Student: The target is an archaeal nucleotidyltransferase domain protein, with this sequence: MDKKQVREIEWLLKKIKMKYRDAKILLFGSRARGDYLESSDYDLLVLSDDFENMPFRKRLDEIYELVDRAVNVEIICLTHKEFNKRRNELSIIKEIAKEGLVV

The starting binder is a nanobody, numbered sequentially along its chain: QVKLQESGGGLVQPGESLTLSCAVSVRGFSNWNLGWYRQAPGKQREMVASISPDGSTDYLDSVKGRFTVSRDNTKNTVKLQMNSLKPEDTAIYYCNARLKSGGVLRAYWGQGTQVTVSS

Modelled complex:
């Protein structure tokens, strides 16, 4: 795995994995495709069963608490079940399933 | 493409005032949470002031009564009025925009503007 694509956010990835021990994180968007600018945001999908029975707002509140440095991010938080259900739909989740890079 | 651009930083004497401004290029600006953070050398970044879509504000305790955050939804700007500045307010000040919508957290930052209050 080429870690250069996520070097600036390794601190965030570590914090996410410490908080959600089963976390699987996929990088998507321009950085996953390799057609990004240095100023481009980091598009992340965080998969964890810890989100089970947790409303989307609460998931985002918890993740936001981890983003305490100046980095531009767009983050989606799903359970593994939610991801597997949605990856077959016409949506961004299908594209992430095809092009996402596990980080 | 989301861009946040701060302006208004500079060097001032204790007791003086500065107004920071940030132009925020986002769709649906009125729905975003906006704020100002600062980072002094050797310290962690800290929230200084925030303003919600409904106009509700929150402030770091040490700046309450001295700083005022405001937003202009017609110009897509957020401002920080800083009065009675002290040397401990010296820092790089960052504009921040956050949106939690549709199951997605979006968070964007400006590059920062230096505020130096001489000691």
């Amino acid at each position: 795995m080429d870690k250069k694509q996520v070097r600036e956010i390794e601190w965030l990835l570590k914090k996410i994995k410490m908080k959600y021990r089963d976390a699987k994180i996929l990088l998507f968007g321009s950085r996953a495709r390799g057609d990004y600018l240095e100023s481009s945001d980091y598009d992340l999908l965080v998969l964890s069963d810890d989100f089970e029975n947790m409303p989307f707002r609460k998931r985002l509140d918890e993740i936001y608490e981890l983003v305490d440095r100046a980095v531009n991010v767009e983050i989606i938080c799903l359970t593994h079940k939610e991801f597997n259900k949605r990856r077959n739909e016409l949506s961004i989740i299908k594209e992430i399933a095809k092009e996402g890079l596990v980080v | 493409q989301v861009k946040l651009q701060e302006s208004g930083g500079g060097l001032v004497q204790p007791g003086e005032s500065l107004t920071l401004s940030c132009a925020v290029s986002v769709r649906g600006f009125s729905n975003w949470n906006l704020g100002w953070y600062r980072q002094a050398p050797g310290k962690q970044r800290e929230m200084v002031a925030s303003i919600s879509p409904d106009g509700s504000t929150d402030y770091l305790d040490s700046v309450k009564g001295r700083f005022t955050v405001s937003r202009d939804n017609t110009k897509n700007t957020v401002k920080l009025q800083m009065n009675s500045l002290k040397p401990e307010d010296t820092a790089i000040y960052y504009c921040n925009a956050r949106l939690k919508s549709g199951g997605v957290l979006r968070a964007y930052w400006g590059q920062g503007t230096q505020v130096t209050v001489s000691s």

Tutor: Every structure and every effect on binding here is computed, coming from a model's assessment of the interface it predicts rather than from measurement.

Student: What happens with Gly103→Arg + Ala107→Gly in the binder's CDR3 loop?

Tutor: The pair is predicted to be strongly deleterious. Originally, Gly103 only grazes target Leu60, Ile75, Ile76 and Cys77, while Ala107 forms a backbone hydrogen bond with target Val73. The candidate cannot be placed reliably on the target, so there are no new contacts to explain the loss. The starting design remains the current lead.

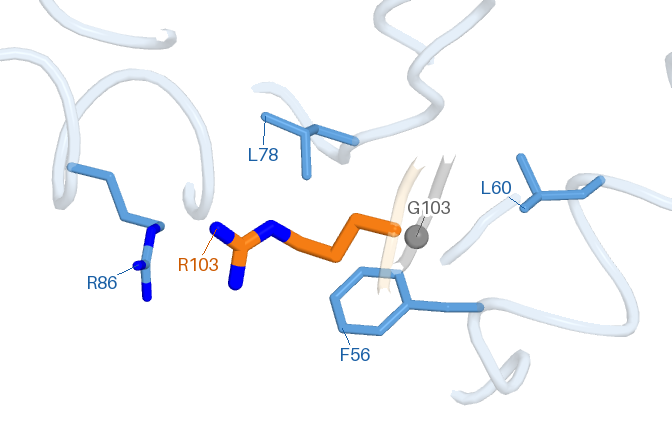
Gly103→Arg near target Phe56, Leu60, Leu78 and Arg86, with the old side chain gray, the new one orange and target residues blue. Dashes in these pictures mark polar contacts in a single prediction; the text goes by what most predictions agree on, which may be fewer bonds.

Student: How about Gly103→Thr + Tyr108→Thr?

Tutor: This is predicted to destabilize the complex greatly. Thr103 gains contact with target Phe56. However, Tyr108 hydrogen-bonds to target Asp41 and Glu74 and lies against Asn72, whereas Thr108 keeps only the Asn72 contact. Binder Arg106 also loses its salt bridge to target Glu74. The thinner polar network may contribute, but neither swap is isolated.

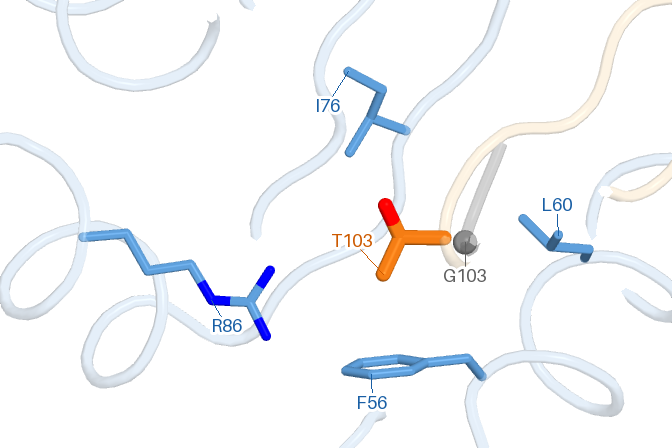
Gly103→Thr beside target Phe56, Leu60, Ile76 and Arg86.

Student: And Lys100→Phe + Ala107→Asn?

Tutor: That candidate is predicted to be deleterious. Lys100 rests against target Leu60 and forms a salt bridge with Asp61. Phenylalanine touches target Arg57, Leu60 and Tyr64, but has no charge to pair with the aspartate. Asn107 keeps the backbone bond and adds contact with target Tyr64. The added contacts may not repay the lost salt bridge.

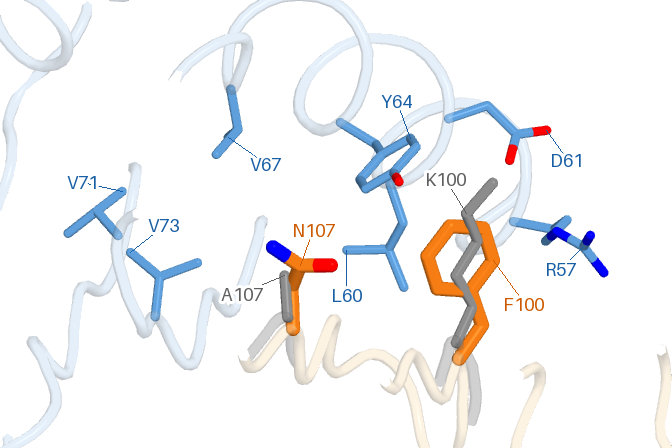
Lys100→Phe + Ala107→Asn among target Arg57, Leu60, Asp61, Tyr64 and Val73.

Student: What does Lys100→Leu + Ala107→Tyr do?

Tutor: It is predicted to destabilize the complex. Leu100 still meets target Leu60 but gives up the Asp61 salt bridge. Tyr107 retains the backbone bond and spreads over target Tyr64, Val67 and Val73. This candidate and the previous one both remove the lysine, suggesting its charge matters, although both also alter position 107.

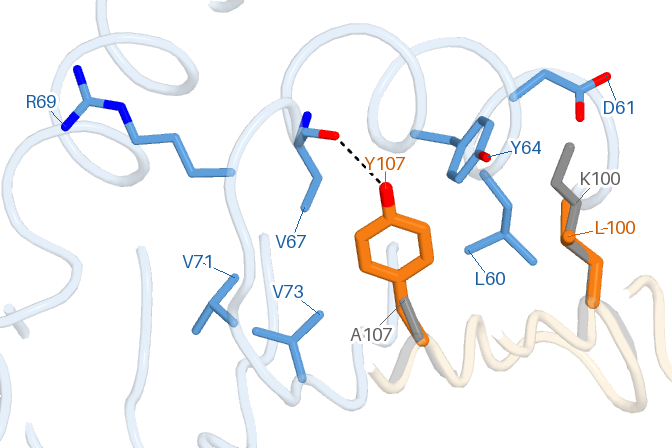
Lys100→Leu + Ala107→Tyr with target Leu60, Asp61, Tyr64, Val67 and Val73.

Student: What about Gly103→Tyr + Leu105→His?

Tutor: A strongly deleterious effect is predicted. Leu105 normally nestles against target Leu60, Tyr64 and Ile75, and its backbone hydrogen-bonds to that of Ile75. The more polar histidine may suit this greasy patch poorly, but the candidate has no dependable bound arrangement, and Tyr103 could also be responsible.

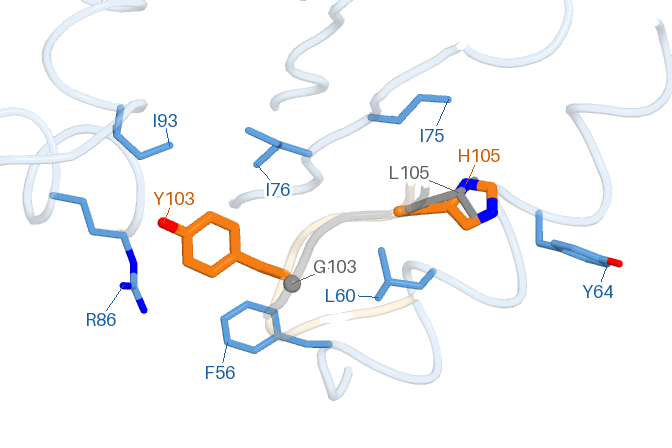
Gly103→Tyr + Leu105→His near target Phe56, Leu60, Tyr64 and Ile75.

Student: How does Gly103→Pro fare?

Tutor: It is predicted to stabilize the complex, and this candidate becomes the current lead. Where glycine hardly makes contact, proline sits against target Phe56, Ile76 and Leu78 and forms a backbone hydrogen bond with Cys77. Nearby, binder Val104 gains contact with target Glu74, while binder Tyr108 loses its hydrogen bond and packing there. Proline's ring offers nonpolar surface and restricts the backbone, plausibly holding the loop in a shape that pairs with the target strand.

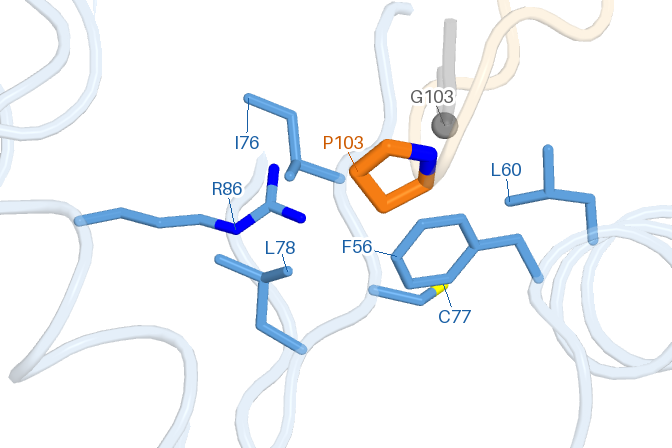
Gly103→Pro with target Phe56, Ile76, Cys77 and Leu78.

Student: With Pro103 carried forward, what does Leu105→Lys do?

Tutor: The swap is predicted to be severely deleterious. In the current lead, Leu105 lies against target Leu60 and Tyr64 and bonds to the backbone of Ile75. With lysine, no trustworthy placement emerges. As the only change, it shows how sensitive this position is, probably because burying a charge against nonpolar side chains is costly.

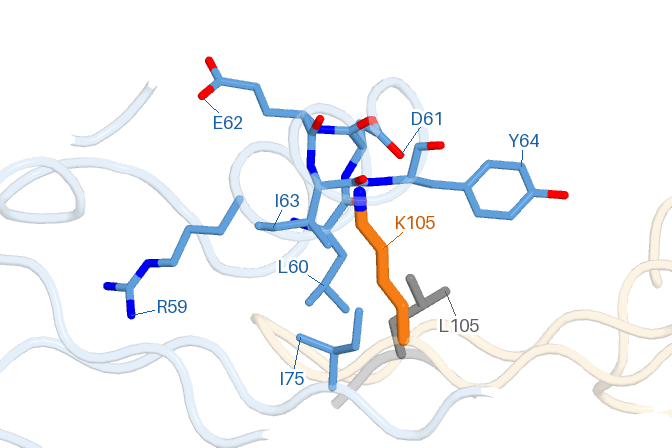
Leu105→Lys, laid onto the current lead's pose, near target Leu60, Ile63, Tyr64 and Ile75.

Student: And Leu105→Met + Ala107→Thr?

Tutor: Together they are predicted to destabilize the complex greatly. Met105 keeps leucine's contacts and adds packing against target Ile75, and binder Arg98 gains a hydrogen bond to target Tyr64. Thr107 keeps its backbone bond but loses the Tyr64 contact that alanine has in the current lead. These modest changes do not explain so large a drop.

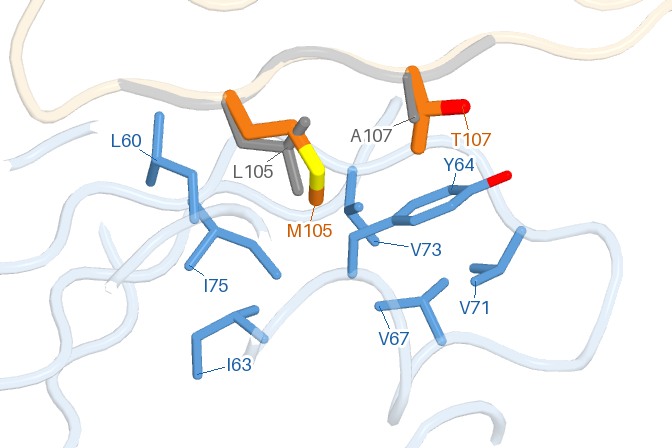
Leu105→Met + Ala107→Thr beside target Leu60, Tyr64, Val73 and Ile75.

Student: What comes of Leu105→Phe + Arg106→Met?

Tutor: This candidate is predicted to be highly deleterious. Phe105 preserves leucine's contacts and also presses on target Val73 and Ile75, while binder Arg98 again bonds to target Tyr64. Met106 still touches target Glu74 but cannot replace arginine's salt bridge. The lost charge pair, an awkward fit of the ring, or both could outweigh the extra packing.

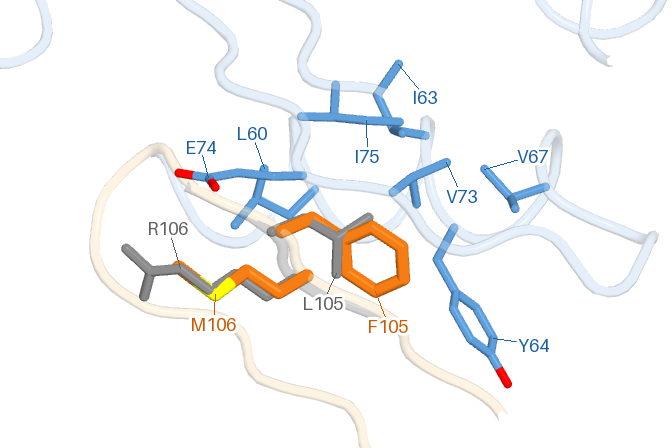
Leu105→Phe + Arg106→Met with target Leu60, Tyr64, Val73, Glu74 and Ile75.

Student: How about Val104→Tyr + Tyr108→Asn?

Tutor: The prediction is that they destabilize the complex. Val104 touches target Glu74 and Ile76, and tyrosine keeps Ile76 but trades Glu74 for Ile92. The shorter Asn108 stays against target Asn72 while losing the hydrogen bond and packing with Asp41. Either change could carry the cost.

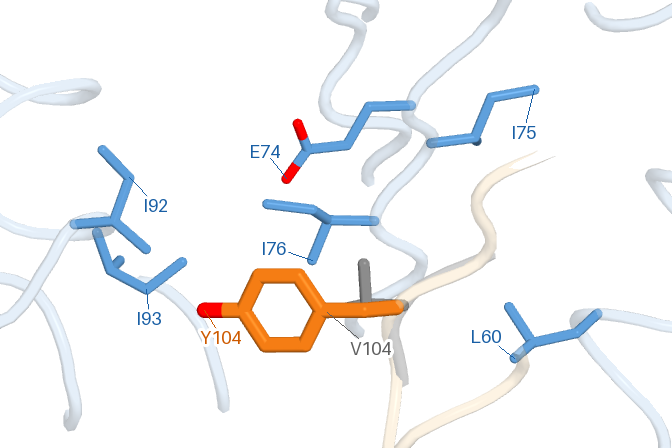
Val104→Tyr near target Glu74, Ile76 and Ile92.

Student: What does Ala107→Ser do?

Tutor: It is predicted to be neutral, so the current lead keeps alanine. Serine loses the contact with target Tyr64 but preserves the backbone bond to Val73. Alanine's small side-chain contact therefore seems to contribute little.

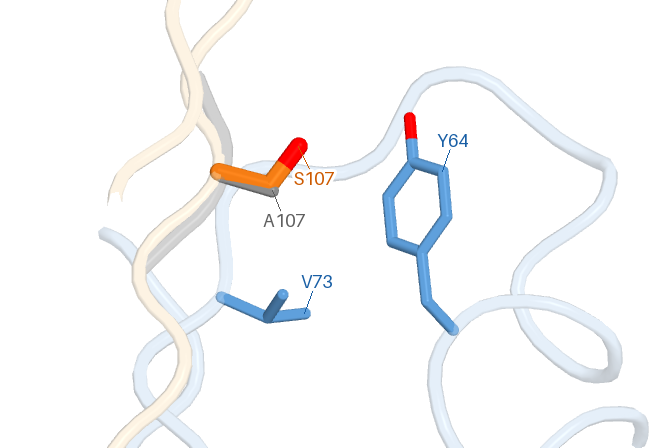
Ala107→Ser beside target Tyr64 and Val73.

Student: And Val104→Ile + Arg106→Met?

Tutor: That pair is predicted to be deleterious. Ile104 touches target Glu74 and Ile76 just as valine does. Met106 remains against Glu74 without the salt bridge, which makes the missing charge the likelier cause, though the bulkier isoleucine cannot be excluded.

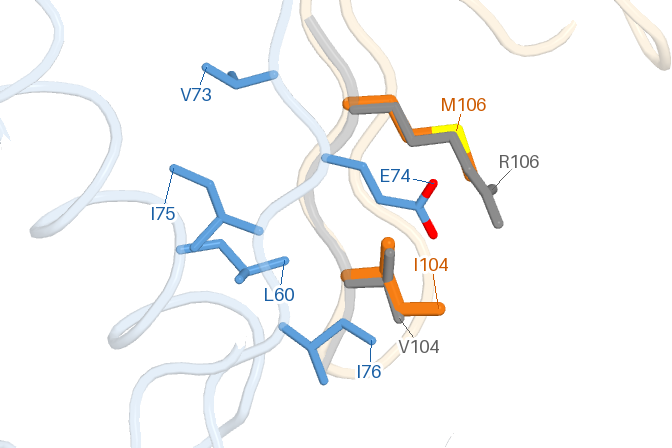
Val104→Ile + Arg106→Met along target Val73, Glu74, Ile75 and Ile76.

Student: What happens with Pro103→Tyr + Leu105→Lys?

Tutor: They are predicted to destabilize the complex severely. The swaps remove proline from target Phe56, Ile76 and Leu78, and leucine from target Leu60 and Tyr64, and the binder's position becomes too uncertain to describe. Lys105 does that by itself, so this says little about tyrosine.

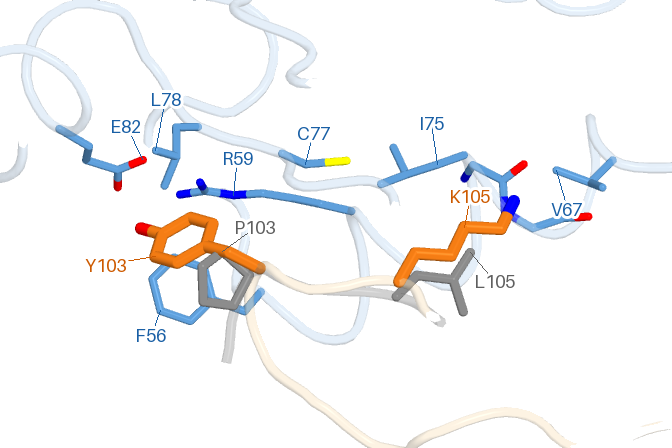
Pro103→Tyr + Leu105→Lys, laid onto the current lead's pose, near target Phe56, Tyr64, Ile75, Cys77 and Leu78.

Student: How does Tyr108→Glu turn out?

Tutor: The predicted effect is neutral, and tyrosine stays. Glutamate keeps the contact with target Asn72 but replaces the hydrogen bond to Asp41 with a nearby like charge. Meanwhile, binder Arg106 switches its salt bridge from target Glu74 to Asp41, which may offset the repulsion. The aromatic ring at 108 appears dispensable here.

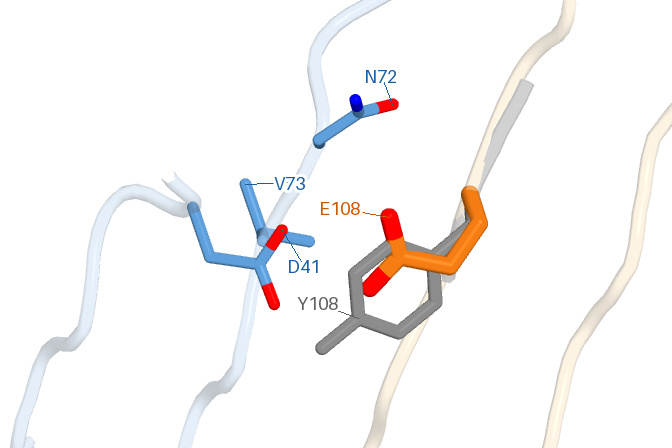
Tyr108→Glu with target Asp41, Asn72 and Val73.

Student: What about Pro103→Val?

Tutor: Valine is predicted to be strongly deleterious. It still meets target Phe56 and Ile76, but loses Leu78 and the backbone bond to Cys77. Binder Val104 also loses contact with target Glu74, although binder Tyr108 regains its hydrogen bond there. Since valine is nonpolar and similar in size, proline's advantage probably depends on the backbone shape it imposes.

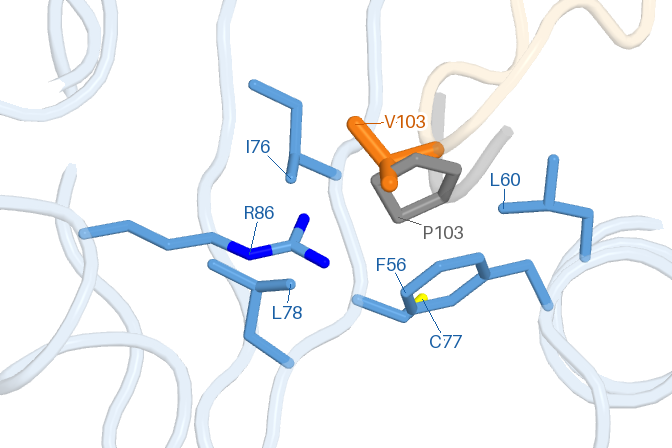
Pro103→Val beside target Phe56, Ile76, Cys77 and Leu78.

Student: And Leu105→Glu?

Tutor: This swap is predicted to destabilize the complex greatly. Leucine's seat on target Leu60 and Tyr64 gives way to no reliable bound arrangement. Both lysine and glutamate have this effect alone, suggesting that the patch rejects a charge of either sign.

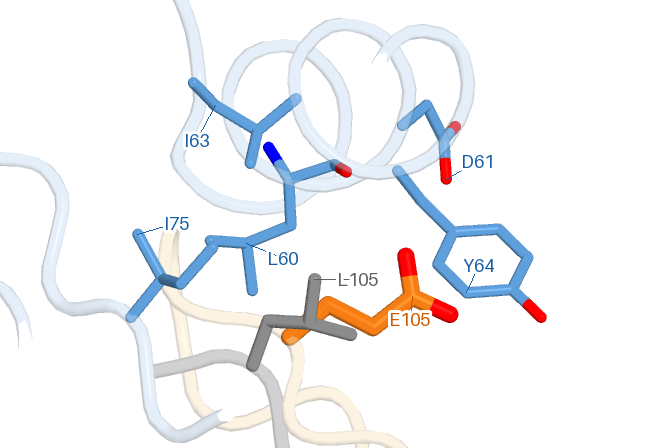
Leu105→Glu, laid onto the current lead's pose, near target Leu60, Asp61, Tyr64 and Ile75.

Student: What does Gly102→Asp + Leu105→Glu give?

Tutor: The combination is predicted to be severely deleterious. Gly102 only brushes target Phe56 and Leu60, and the candidate cannot be positioned well enough to show what aspartate does there. Replacing the nonpolar Leu105 with glutamate is already enough for such a result, and Asp102 brings no evident rescue.

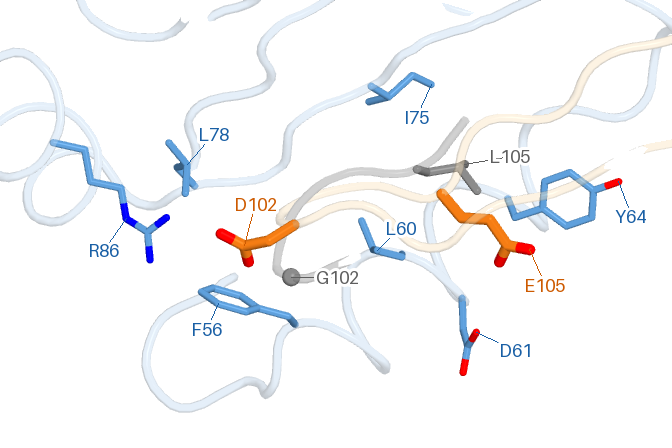
Gly102→Asp + Leu105→Glu, laid onto the current lead's pose, near target Phe56, Leu60, Tyr64 and Ile75.

Student: How about Val104→Thr + Ala107→Leu?

Tutor: This candidate is predicted to be beneficial and becomes the current lead. Thr104, shaped like valine but bearing a hydroxyl, keeps the contacts with target Glu74 and Ile76. Leu107 retains the backbone bond to target Val73 and extends alanine's packing from Tyr64 to Val67 and Val73. Fuller coverage of that nonpolar patch is a plausible reason, but neither swap appears alone. Tyr107 reaches the same residues in an earlier candidate that lacks Lys100 and fares worse, so these contacts do not guarantee a gain.

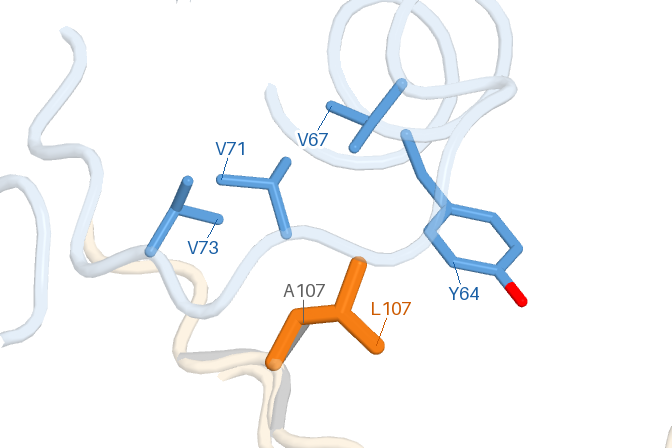
Ala107→Leu with target Tyr64, Val67, Val71 and Val73.

Student: Which design is best overall?

Tutor: The one carrying Gly103→Pro + Val104→Thr + Ala107→Leu. Together these swaps are predicted to stabilize the complex greatly relative to the start, and the interface is modelled with confidence. Its sequence is: QVKLQESGGGLVQPGESLTLSCAVSVRGFSNWNLGWYRQAPGKQREMVASISPDGSTDYLDSVKGRFTVSRDNTKNTVKLQMNSLKPEDTAIYYCNARLKSGPTLRLYWGQGTQVTVSS

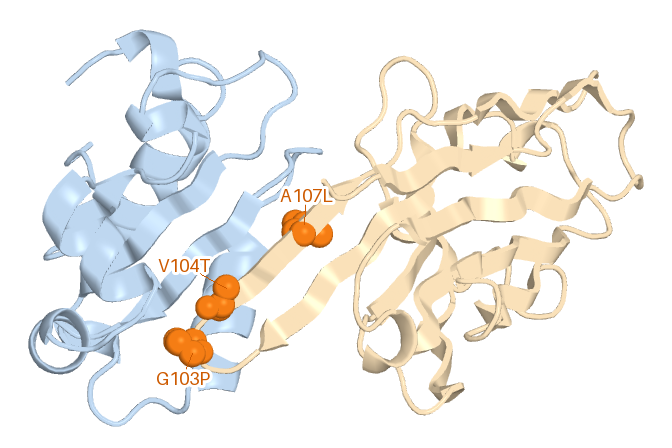
The whole final complex, with the target pale blue, the binder pale orange and the side chains that differ from the start as orange spheres.

Student: So what does this target want from a binder?

Tutor: The predictions favor a CDR3 that runs along the target's strand, with binder positions 103, 105 and 107 making backbone hydrogen bonds to target Cys77, Ile75 and Val73 while their side chains cover the adjoining nonpolar surface. Proline at 103 and leucine at 105 have the clearest support. Leucine at 107 is favored together with a compact threonine at 104.

Around that core, the predictions lean toward positive charges at binder positions 100 and 106, facing target Asp61 and Glu74, though that evidence comes from paired swaps. Position 108 accepts tyrosine or glutamate. Binder Tyr37 and Arg98 meet target Tyr64, and binder Arg45 and Trp109 cover the target loop from Ala70 to Asn72, but no candidate tests their importance.

The changes to avoid, on these predictions, are a charge at 105, replacement of Pro103 and probably removal of the flanking salt bridges. Even methionine or phenylalanine at 105 appears only in strongly disfavored pairs, so extra nonpolar contact seems to help only when the loop's shape and charge pairing are preserved.